Scientist: The target is a PilZ domain-containing protein from Massilia.

Target sequence: MTVEQRNSLRRVIKTKALLALDGRGTDSGRTTDVGMDGLGINFPDPVDAGRPGYVRFTVLMEGQPSVVTARVKTQYCIFSQGEFKVGLQFMDLDQSASVVISRYLR

Starting nanobody: EVQLQASGGGLVQAGGSLRLSCAASRSIAGLLLDGWYRQAPGKQRELVASITRSGSTNYPDSVKGRFAISRDNAENTVYLQMNSLKPEDTAVYYCNTLDGELRHFWGQGTQVTVSS

Co-folded model of the target and the binder:
């Protein structure tokens, strides 16, 4: 039985990320996965869901780093295995960020 | 590093208007996000207006339609126009900016008091 997928393609990415939610300080975390629609990050402390912000993270492809900075909104924040899993939706990707992420997903 | 100076607060009657200014020590053209925040006694600081480098604005429902944020890159200043003020708007107002490396810079607060 085949399950039809509706989400965009996601790839594992494990790199350091910064998250600056509007009205909050900047937190450091570690990415889990990325797609064209969003980014997963683990944090040691909880963050508010439904809040806009900026994320900054590095995409490493064959030893070549590219920094992505993007406008985001938190979709969820759940406690799991001693950390907080945070789902981010990209609200607006500029062309350079879009190219970097799409190449990483190939 | 950006130093921010907020000004324009004061005492105003309900229904009145105030315009807050946040002057920056250097160019704001390259900053990602500028914002106005407020904190009333015993409450957490809350965002009341934000504007991105591209000019996109965001407001919570409590102030939407009454408050307007703007940027003047030539003057390195961010403004908050506050109209139809209510006693609930009484708070210390702070400006904040976010640079491209996601570093925050805060100004000192300016008191806004709205009398009924």
């Amino acid at each position: 039985m085949t399950v039809e997928q509706r989400n965009s393609l996601r790839r594992v990415i494990k790199t350091k990320a910064l998250l600056a939610l509007d009205g909050r300080g900047t937190d450091s975390g570690r990415t889990t996965d990325v797609g064209m629609d969003g980014l997963g990050i683990n944090f040691p402390d909880p963050v508010d869901a439904g809040r806009p912000g900026y994320v900054r993270f590095t995409v490493l492809m064959e030893g070549q780093p590219s920094v992505v900075t993007a406008r985001v909104k938190t979709q969820y924040c759940i406690f799991s295995q001693g950390e907080f899993k945070v789902g981010l939706q990209f609200m607006d990707l500029d062309q350079s960020a879009s190219v970097v992420i799409s190449r990483y997903l190939r | 590093e950006v130093q921010l100076q907020a000004s324009g607060g004061g005492l105003v009657q309900a229904g009145g208007s105030l315009r807050l200014s946040c002057a920056a020590s250097r160019s704001i053209a390259g900053l990602l996000l500028d914002g106005w925040y407020r904190q009333a006694p015993g409450k957490q600081r809350e965002l009341v207006a934000s504007i991105t480098r591209s000019g996109s604005t965001n407001y919570p429902d409590s102030v939407k339609g009454r408050f307007a944020i703007s940027r003047d890159n030539a003057e390195n200043t961010v403004y908050l126009q506050m109209n139809s003020l209510k006693p609930e708007d009484t708070a210390v107002y702070y400006c904040n900016t976010l640079d491209g490396e996601l570093r925050h810079f805060w100004g000192q607060g300016t008191q806004v008091t709205v009398s009924s």

Colleague: Every structure and every shift in binding here is a computed prediction, with no measurement to confirm it.

Scientist: Numbering each chain sequentially, what does the nanobody's L98N+L102W do in the first trial?

Colleague: It ranks far lower than the start. Both leucines lie in CDR3: L98 rests on the target's A20 and Y54, while L102 nestles among L18, A20, Y54, V55 and R56, its backbone hydrogen-bonded to T26. The variant has no reliable pose. Polar asparagine and bulky tryptophan may both suit this largely nonpolar patch poorly.

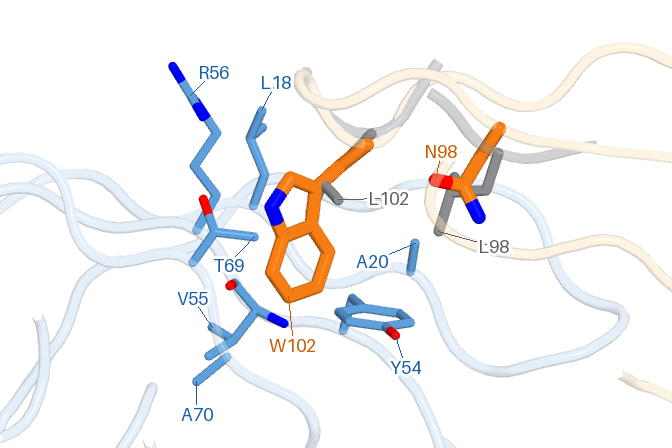
L98N+L102W is overlaid on the earlier pose near target L18, A20 and Y54, with old side chains gray, new ones orange and target residues blue. Only one of the repeated predictions is pictured each time, with dashes for its possible hydrogen bonds; a bond that most other predictions lack is treated as absent in the text.

Scientist: How about L33V+L98K+E101F+L102W?

Colleague: It underperforms badly in silico. Besides replacing both CDR3 leucines, it shortens L33 in CDR1, which lies against the target's D22 and Y54, and changes E101, which only grazes the target. The model cannot place this binder confidently, and no single mutation can be blamed.

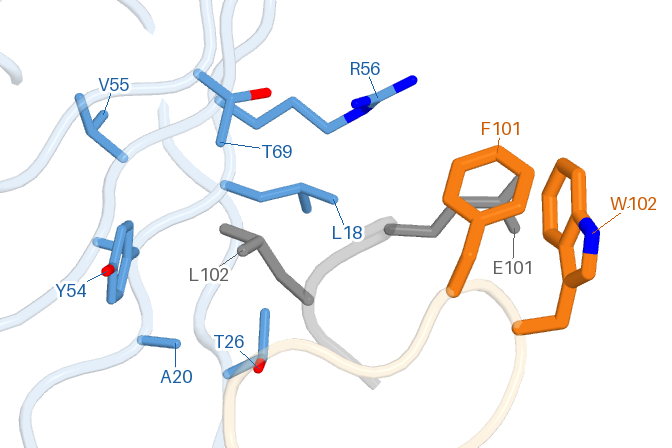
E101F and L102W are laid onto the earlier pose beside target L18, Y54 and R56.

Scientist: And S50L+L98Q+E101Y+L102P?

Colleague: That is predicted to weaken binding greatly, and no dependable pose emerges. S50 in CDR2 and E101 have only marginal contacts to lose. I suspect the leucine replacements more, since glutamine is polar and proline constrains the backbone where L102 bonds to the target's T26.

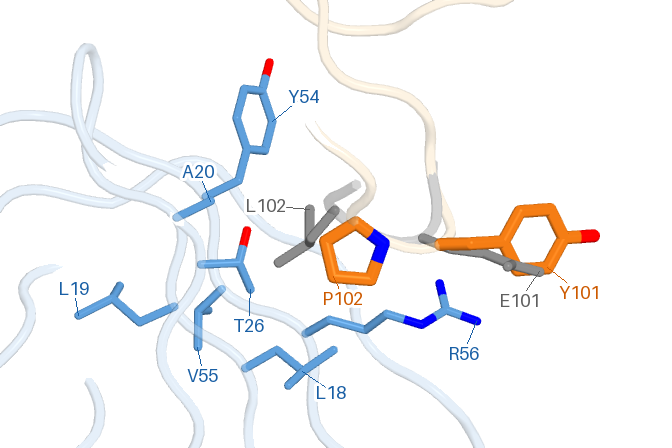
E101Y and L102P are superimposed on the earlier pose near target L18, T26 and R56.

Scientist: What happens with T52S+E101K?

Colleague: It ranks about level with the start, which remains the running best. In CDR2, T52 brushes the target's Y54 and R71, and serine brushes only Y54. Position 101 skims the target's L18 and R56 with either charge, so both sites appear peripheral.

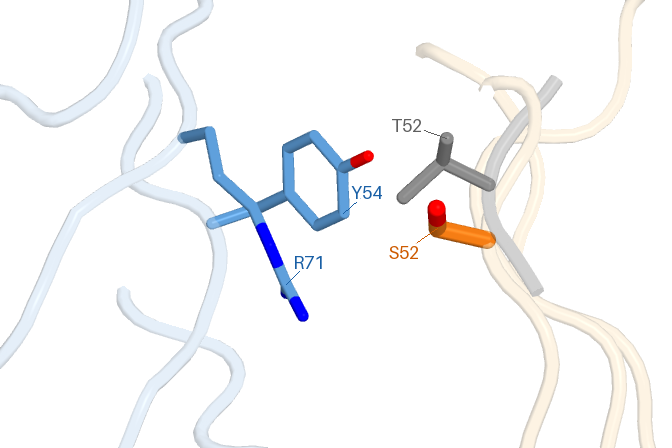
T52S is shown with target Y54 and R71.

Scientist: What about L32N+L33F+L98I+E101V?

Colleague: This one ranks much lower. The binder's L32, L33 and L98 all lean on the target's Y54, and the variant replaces all three, leaving its placement uncertain. Phenylalanine and isoleucine are still hydrophobic, so shape may matter here, although the polar N32 could also be responsible.

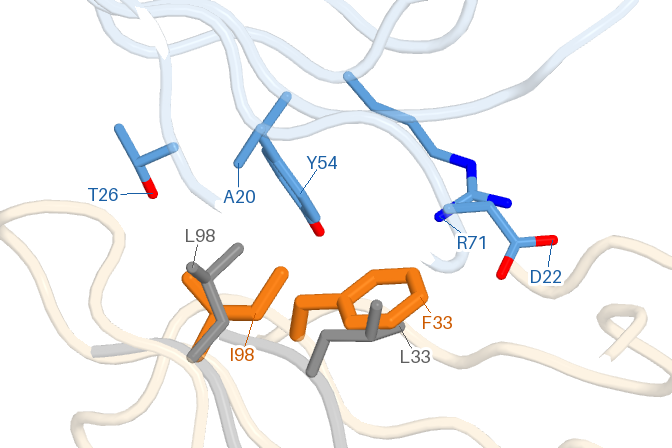
L33F and L98I appear with target A20, D22 and Y54.

Scientist: How does G100E+L102K fare?

Colleague: It underperforms in silico. In CDR3, the backbone of G100 hydrogen-bonds to the target's R56, whereas E100 makes no lasting contact. K102 leaves the leucine's patch and forms a salt bridge with the target's D45, in a different pose. That ion pair apparently cannot replace the original packing.

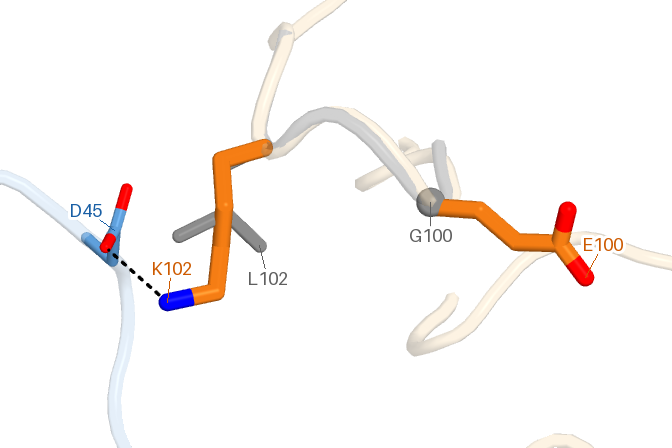
G100E+L102K is shown near target D45, with the old binder laid onto the new pose.

Scientist: What does S54K do by itself?

Colleague: It is predicted to strengthen binding, and becomes the running best. The serine in CDR2 has no consistent contact, but the longer, positive lysine forms a salt bridge with the target's D92. That probably explains the gain, which comes even though framework residue Y37 loses its hydrogen bond to the backbone of the target's G23.

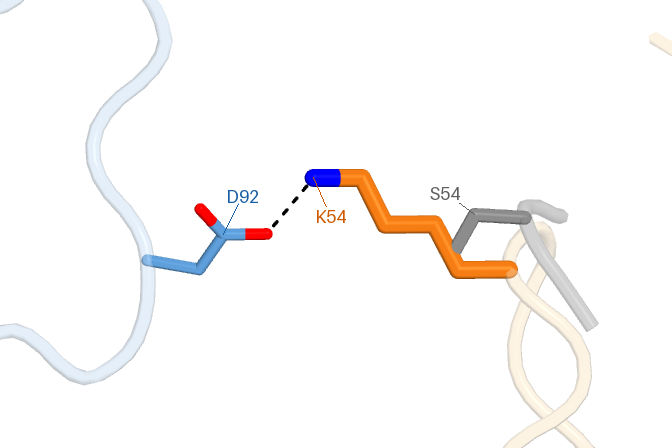
S54K is shown with target D92.

Scientist: With K54 in place, what about L32S+L33E+L98Y+L102V?

Colleague: It ranks far below the running best, with no trustworthy pose. The binder's L32 now both packs against the target's Y54 and bonds to it through the backbone, while L33 only grazes D22 and Y54. Replacing four leucines probably dismantles the hydrophobic contact, and E33 may also repel the target's D22.

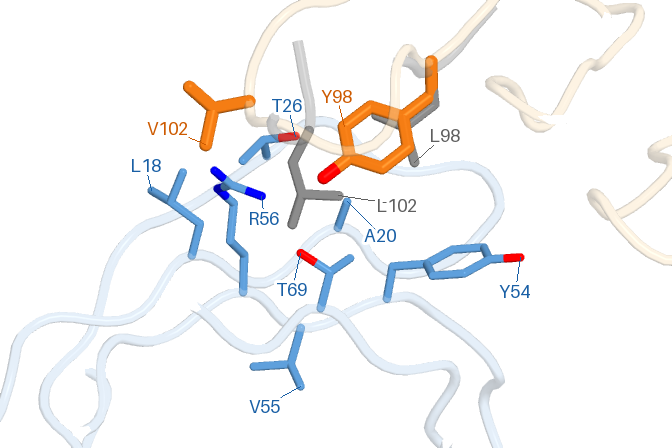
L98Y and L102V are overlaid on the earlier pose near target A20, Y54 and R56.

Scientist: And L102I+H104K?

Colleague: Binding is predicted to weaken sharply. Isoleucine still meets the target's Y54 and R56 but loses L18, V55 and the backbone bond to T26. In CDR3, H104 lies on the target's G25 and hydrogen-bonds to T26 and the R24 backbone; lysine keeps only the R24 bond. Framework L47 also slips off the target's G23. Losing both bonds to T26 may be especially costly.

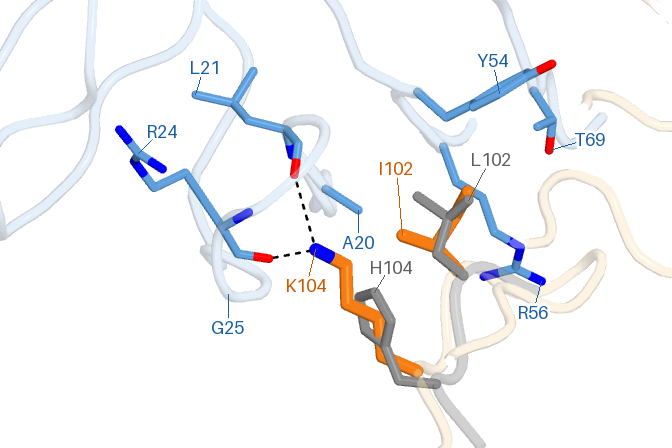
L102I+H104K is shown with target R24, G25, Y54 and R56.

Scientist: Where does L32M+L102H land?

Colleague: It ranks far lower, and its position on the target is unresolved. Methionine keeps the binder's position 32 hydrophobic, but histidine puts a polar ring where leucine meets the target's L18, Y54 and V55. That seems the harsher change, though the two are not separated.

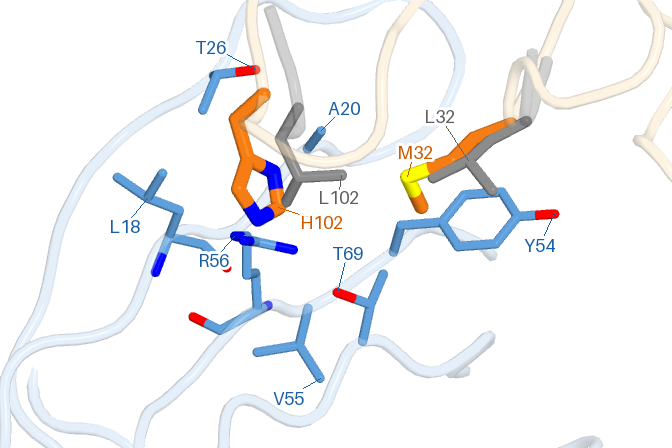
L32M+L102H is laid onto the earlier pose near target L18, Y54 and V55.

Scientist: What comes of S50D+K54Y?

Colleague: The pair underperforms by a wide margin in silico. D50 brings a negative charge close to the target's D22, and the new tyrosine gives up the D92 salt bridge, merely brushing the target's D94. The binder's Y37 and L47 lose their packing against G23, though L102 picks up the target's L19. Both mutations look electrostatically unfavorable.

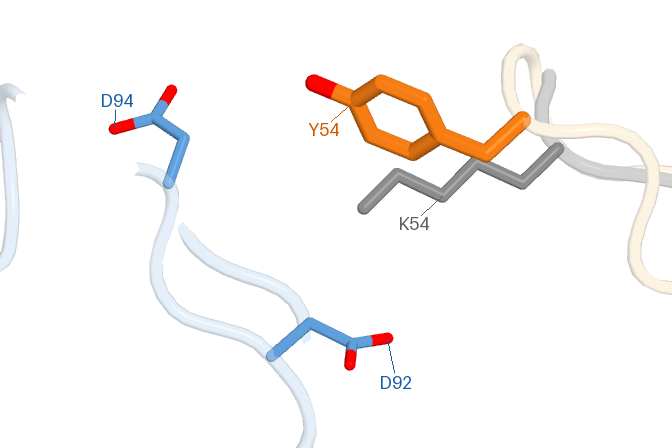
K54Y is shown with target D92 and D94.

Scientist: How about S50T+L102Y?

Colleague: A large loss of binding is predicted, and the pose is too uncertain to read. Threonine is a modest change at a site that hardly reaches the target's D22. Tyrosine is much larger than leucine and is the likelier cause, perhaps fitting poorly between the target's L18 and Y54.

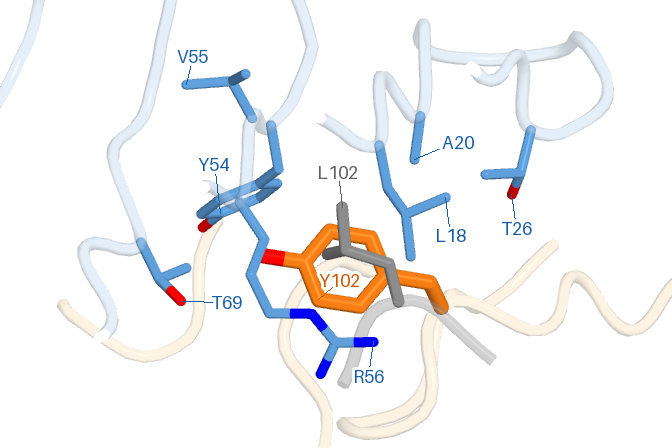
L102Y appears with target L18, Y54 and R56.

Scientist: And L98R alone?

Colleague: It ranks much lower, and no convincing pose remains. A long, charged side chain replaces the leucine that covers the target's A20 and Y54. This mutation is enough by itself, which suggests that the position needs a snug nonpolar fit.

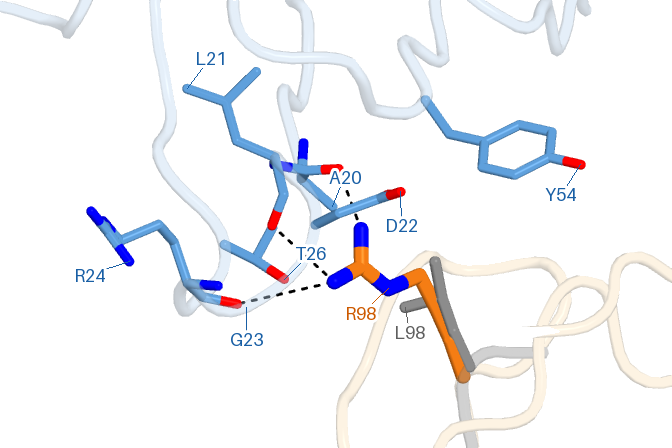
L98R is shown with target A20, D22 and Y54.

Scientist: What about L102F alone?

Colleague: It underperforms the running best in silico. Phenylalanine keeps the leucine's contacts and adds packing against the target's A20, T26 and T69. Elsewhere, the binder's L32 reaches T69, S50 hydrogen-bonds to D22, and E101 forms a salt bridge with R56. These contacts do not explain the drop; a more extensive interface need not rank higher.

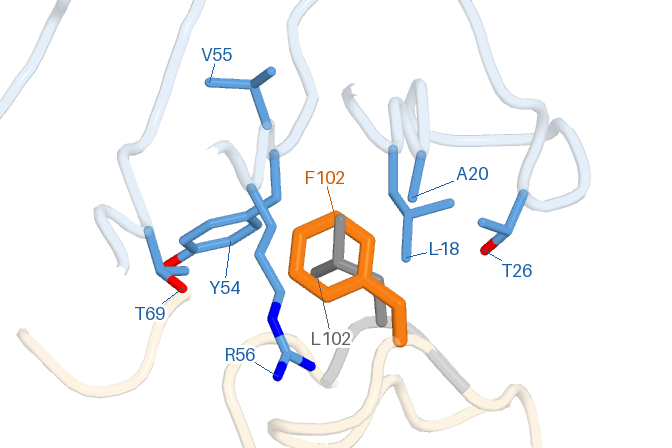
L102F is shown with target L18, A20, T26, Y54 and T69.

Scientist: What does T52E+K54R give?

Colleague: It is predicted to weaken binding. E52 turns a glancing contact into a salt bridge with the target's R71, and arginine preserves the bridge to D92. The binder's L47 does lose its packing against G23, but the contacts offer no clear explanation.

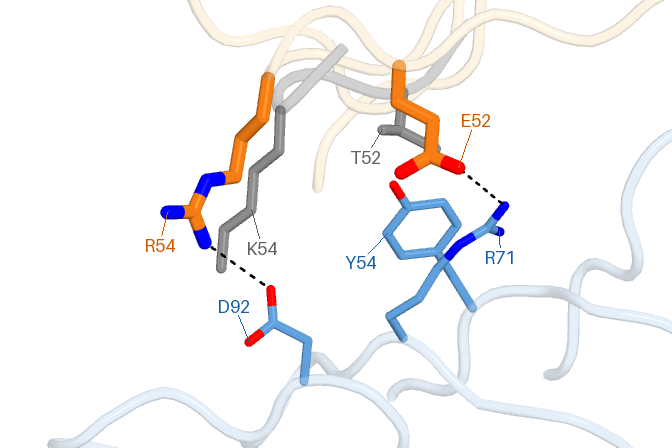
T52E+K54R is shown with target Y54, R71 and D92.

Scientist: And L33R+S56E+G100P+H104N?

Colleague: This set outperforms the running best in silico and takes its place. Where L33 only grazed the target, R33 packs against D22 and forms a salt bridge with it, albeit near the like-charged R71. In CDR2, E56 bridges to that R71, where serine had no stable contact. P100 keeps the backbone bond to the target's R56 and may stiffen the loop. N104 retains only histidine's bond to T26, and the binder's Y37 regains its bond to G23. The new charge pairs plausibly help, but no mutation is isolated.

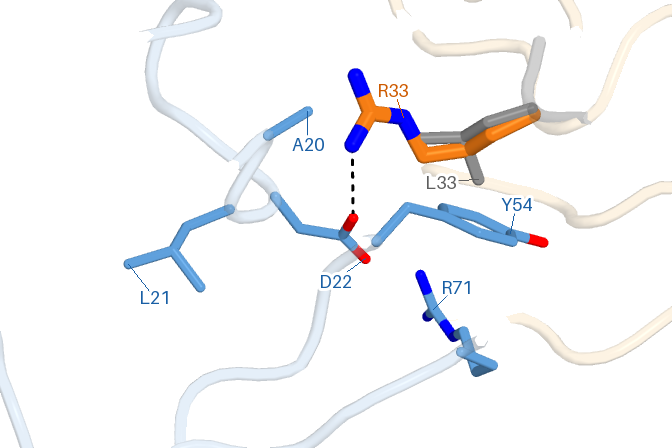
L33R is shown with target A20, D22, Y54 and R71.

Scientist: Keeping those, what does D34L+N58G do?

Colleague: It ranks higher and becomes the running best. Position 34 in CDR1 has no persistent target contact before or after, and G58 in CDR2 gives up asparagine's faint contacts with the target's D22 and P52. The binder's R33 gains a hydrogen bond to the A20 backbone, while Y37 loses its bond to G23. Any benefit looks indirect, perhaps through loop shape, and cannot be assigned to either mutation.

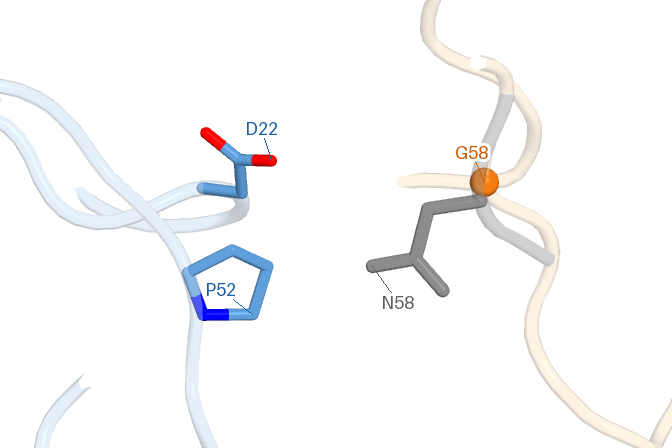
N58G is shown with target D22 and P52.

Scientist: Which design is best overall?

Colleague: That one, carrying L33R+D34L+S54K+S56E+N58G+G100P+H104N. It ranks far higher than the start, and its interface is predicted with confidence.

Final nanobody: EVQLQASGGGLVQAGGSLRLSCAASRSIAGLLRLGWYRQAPGKQRELVASITRKGETGYPDSVKGRFAISRDNAENTVYLQMNSLKPEDTAVYYCNTLDPELRNFWGQGTQVTVSS

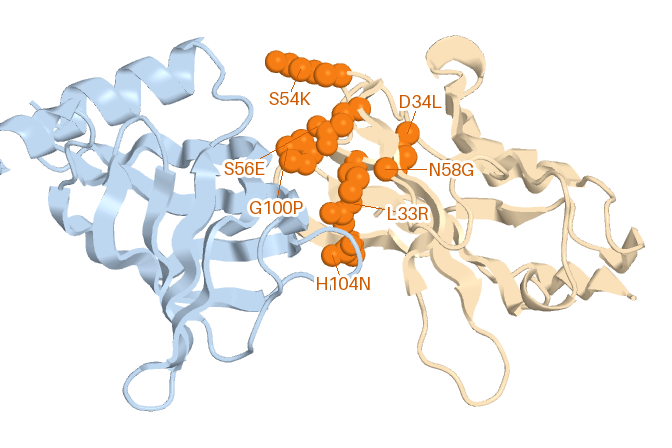
The whole final complex is shown with the target pale blue, the binder pale orange and side chains that differ from the start as orange spheres.

Scientist: So what does this target want from a binder?

Colleague: The predictions favor leucines at binder positions 32, 98 and 102, covering the target's strand surface around L18, A20 and Y54. Every variant replacing one of them ranks lower, although only L98R and L102F are isolated. Around that core, they favor complementary charges: K54 for the target's D92, which helps on its own, and R33 for D22 and E56 for R71, which are supported only as part of a set.

The best design also keeps backbone hydrogen bonds from binder positions 32, 100 and 102 to the target's Y54, R56 and T26, respectively. A polar side chain at 104 bonds to T26, and framework Y37 and L47 rest against the target's G23.

The predictions argue against charge at 98, aromatic rings at 102 and, less certainly, acids facing the target's D22. They also caution against trading core packing for a salt bridge, or assuming that every added contact helps.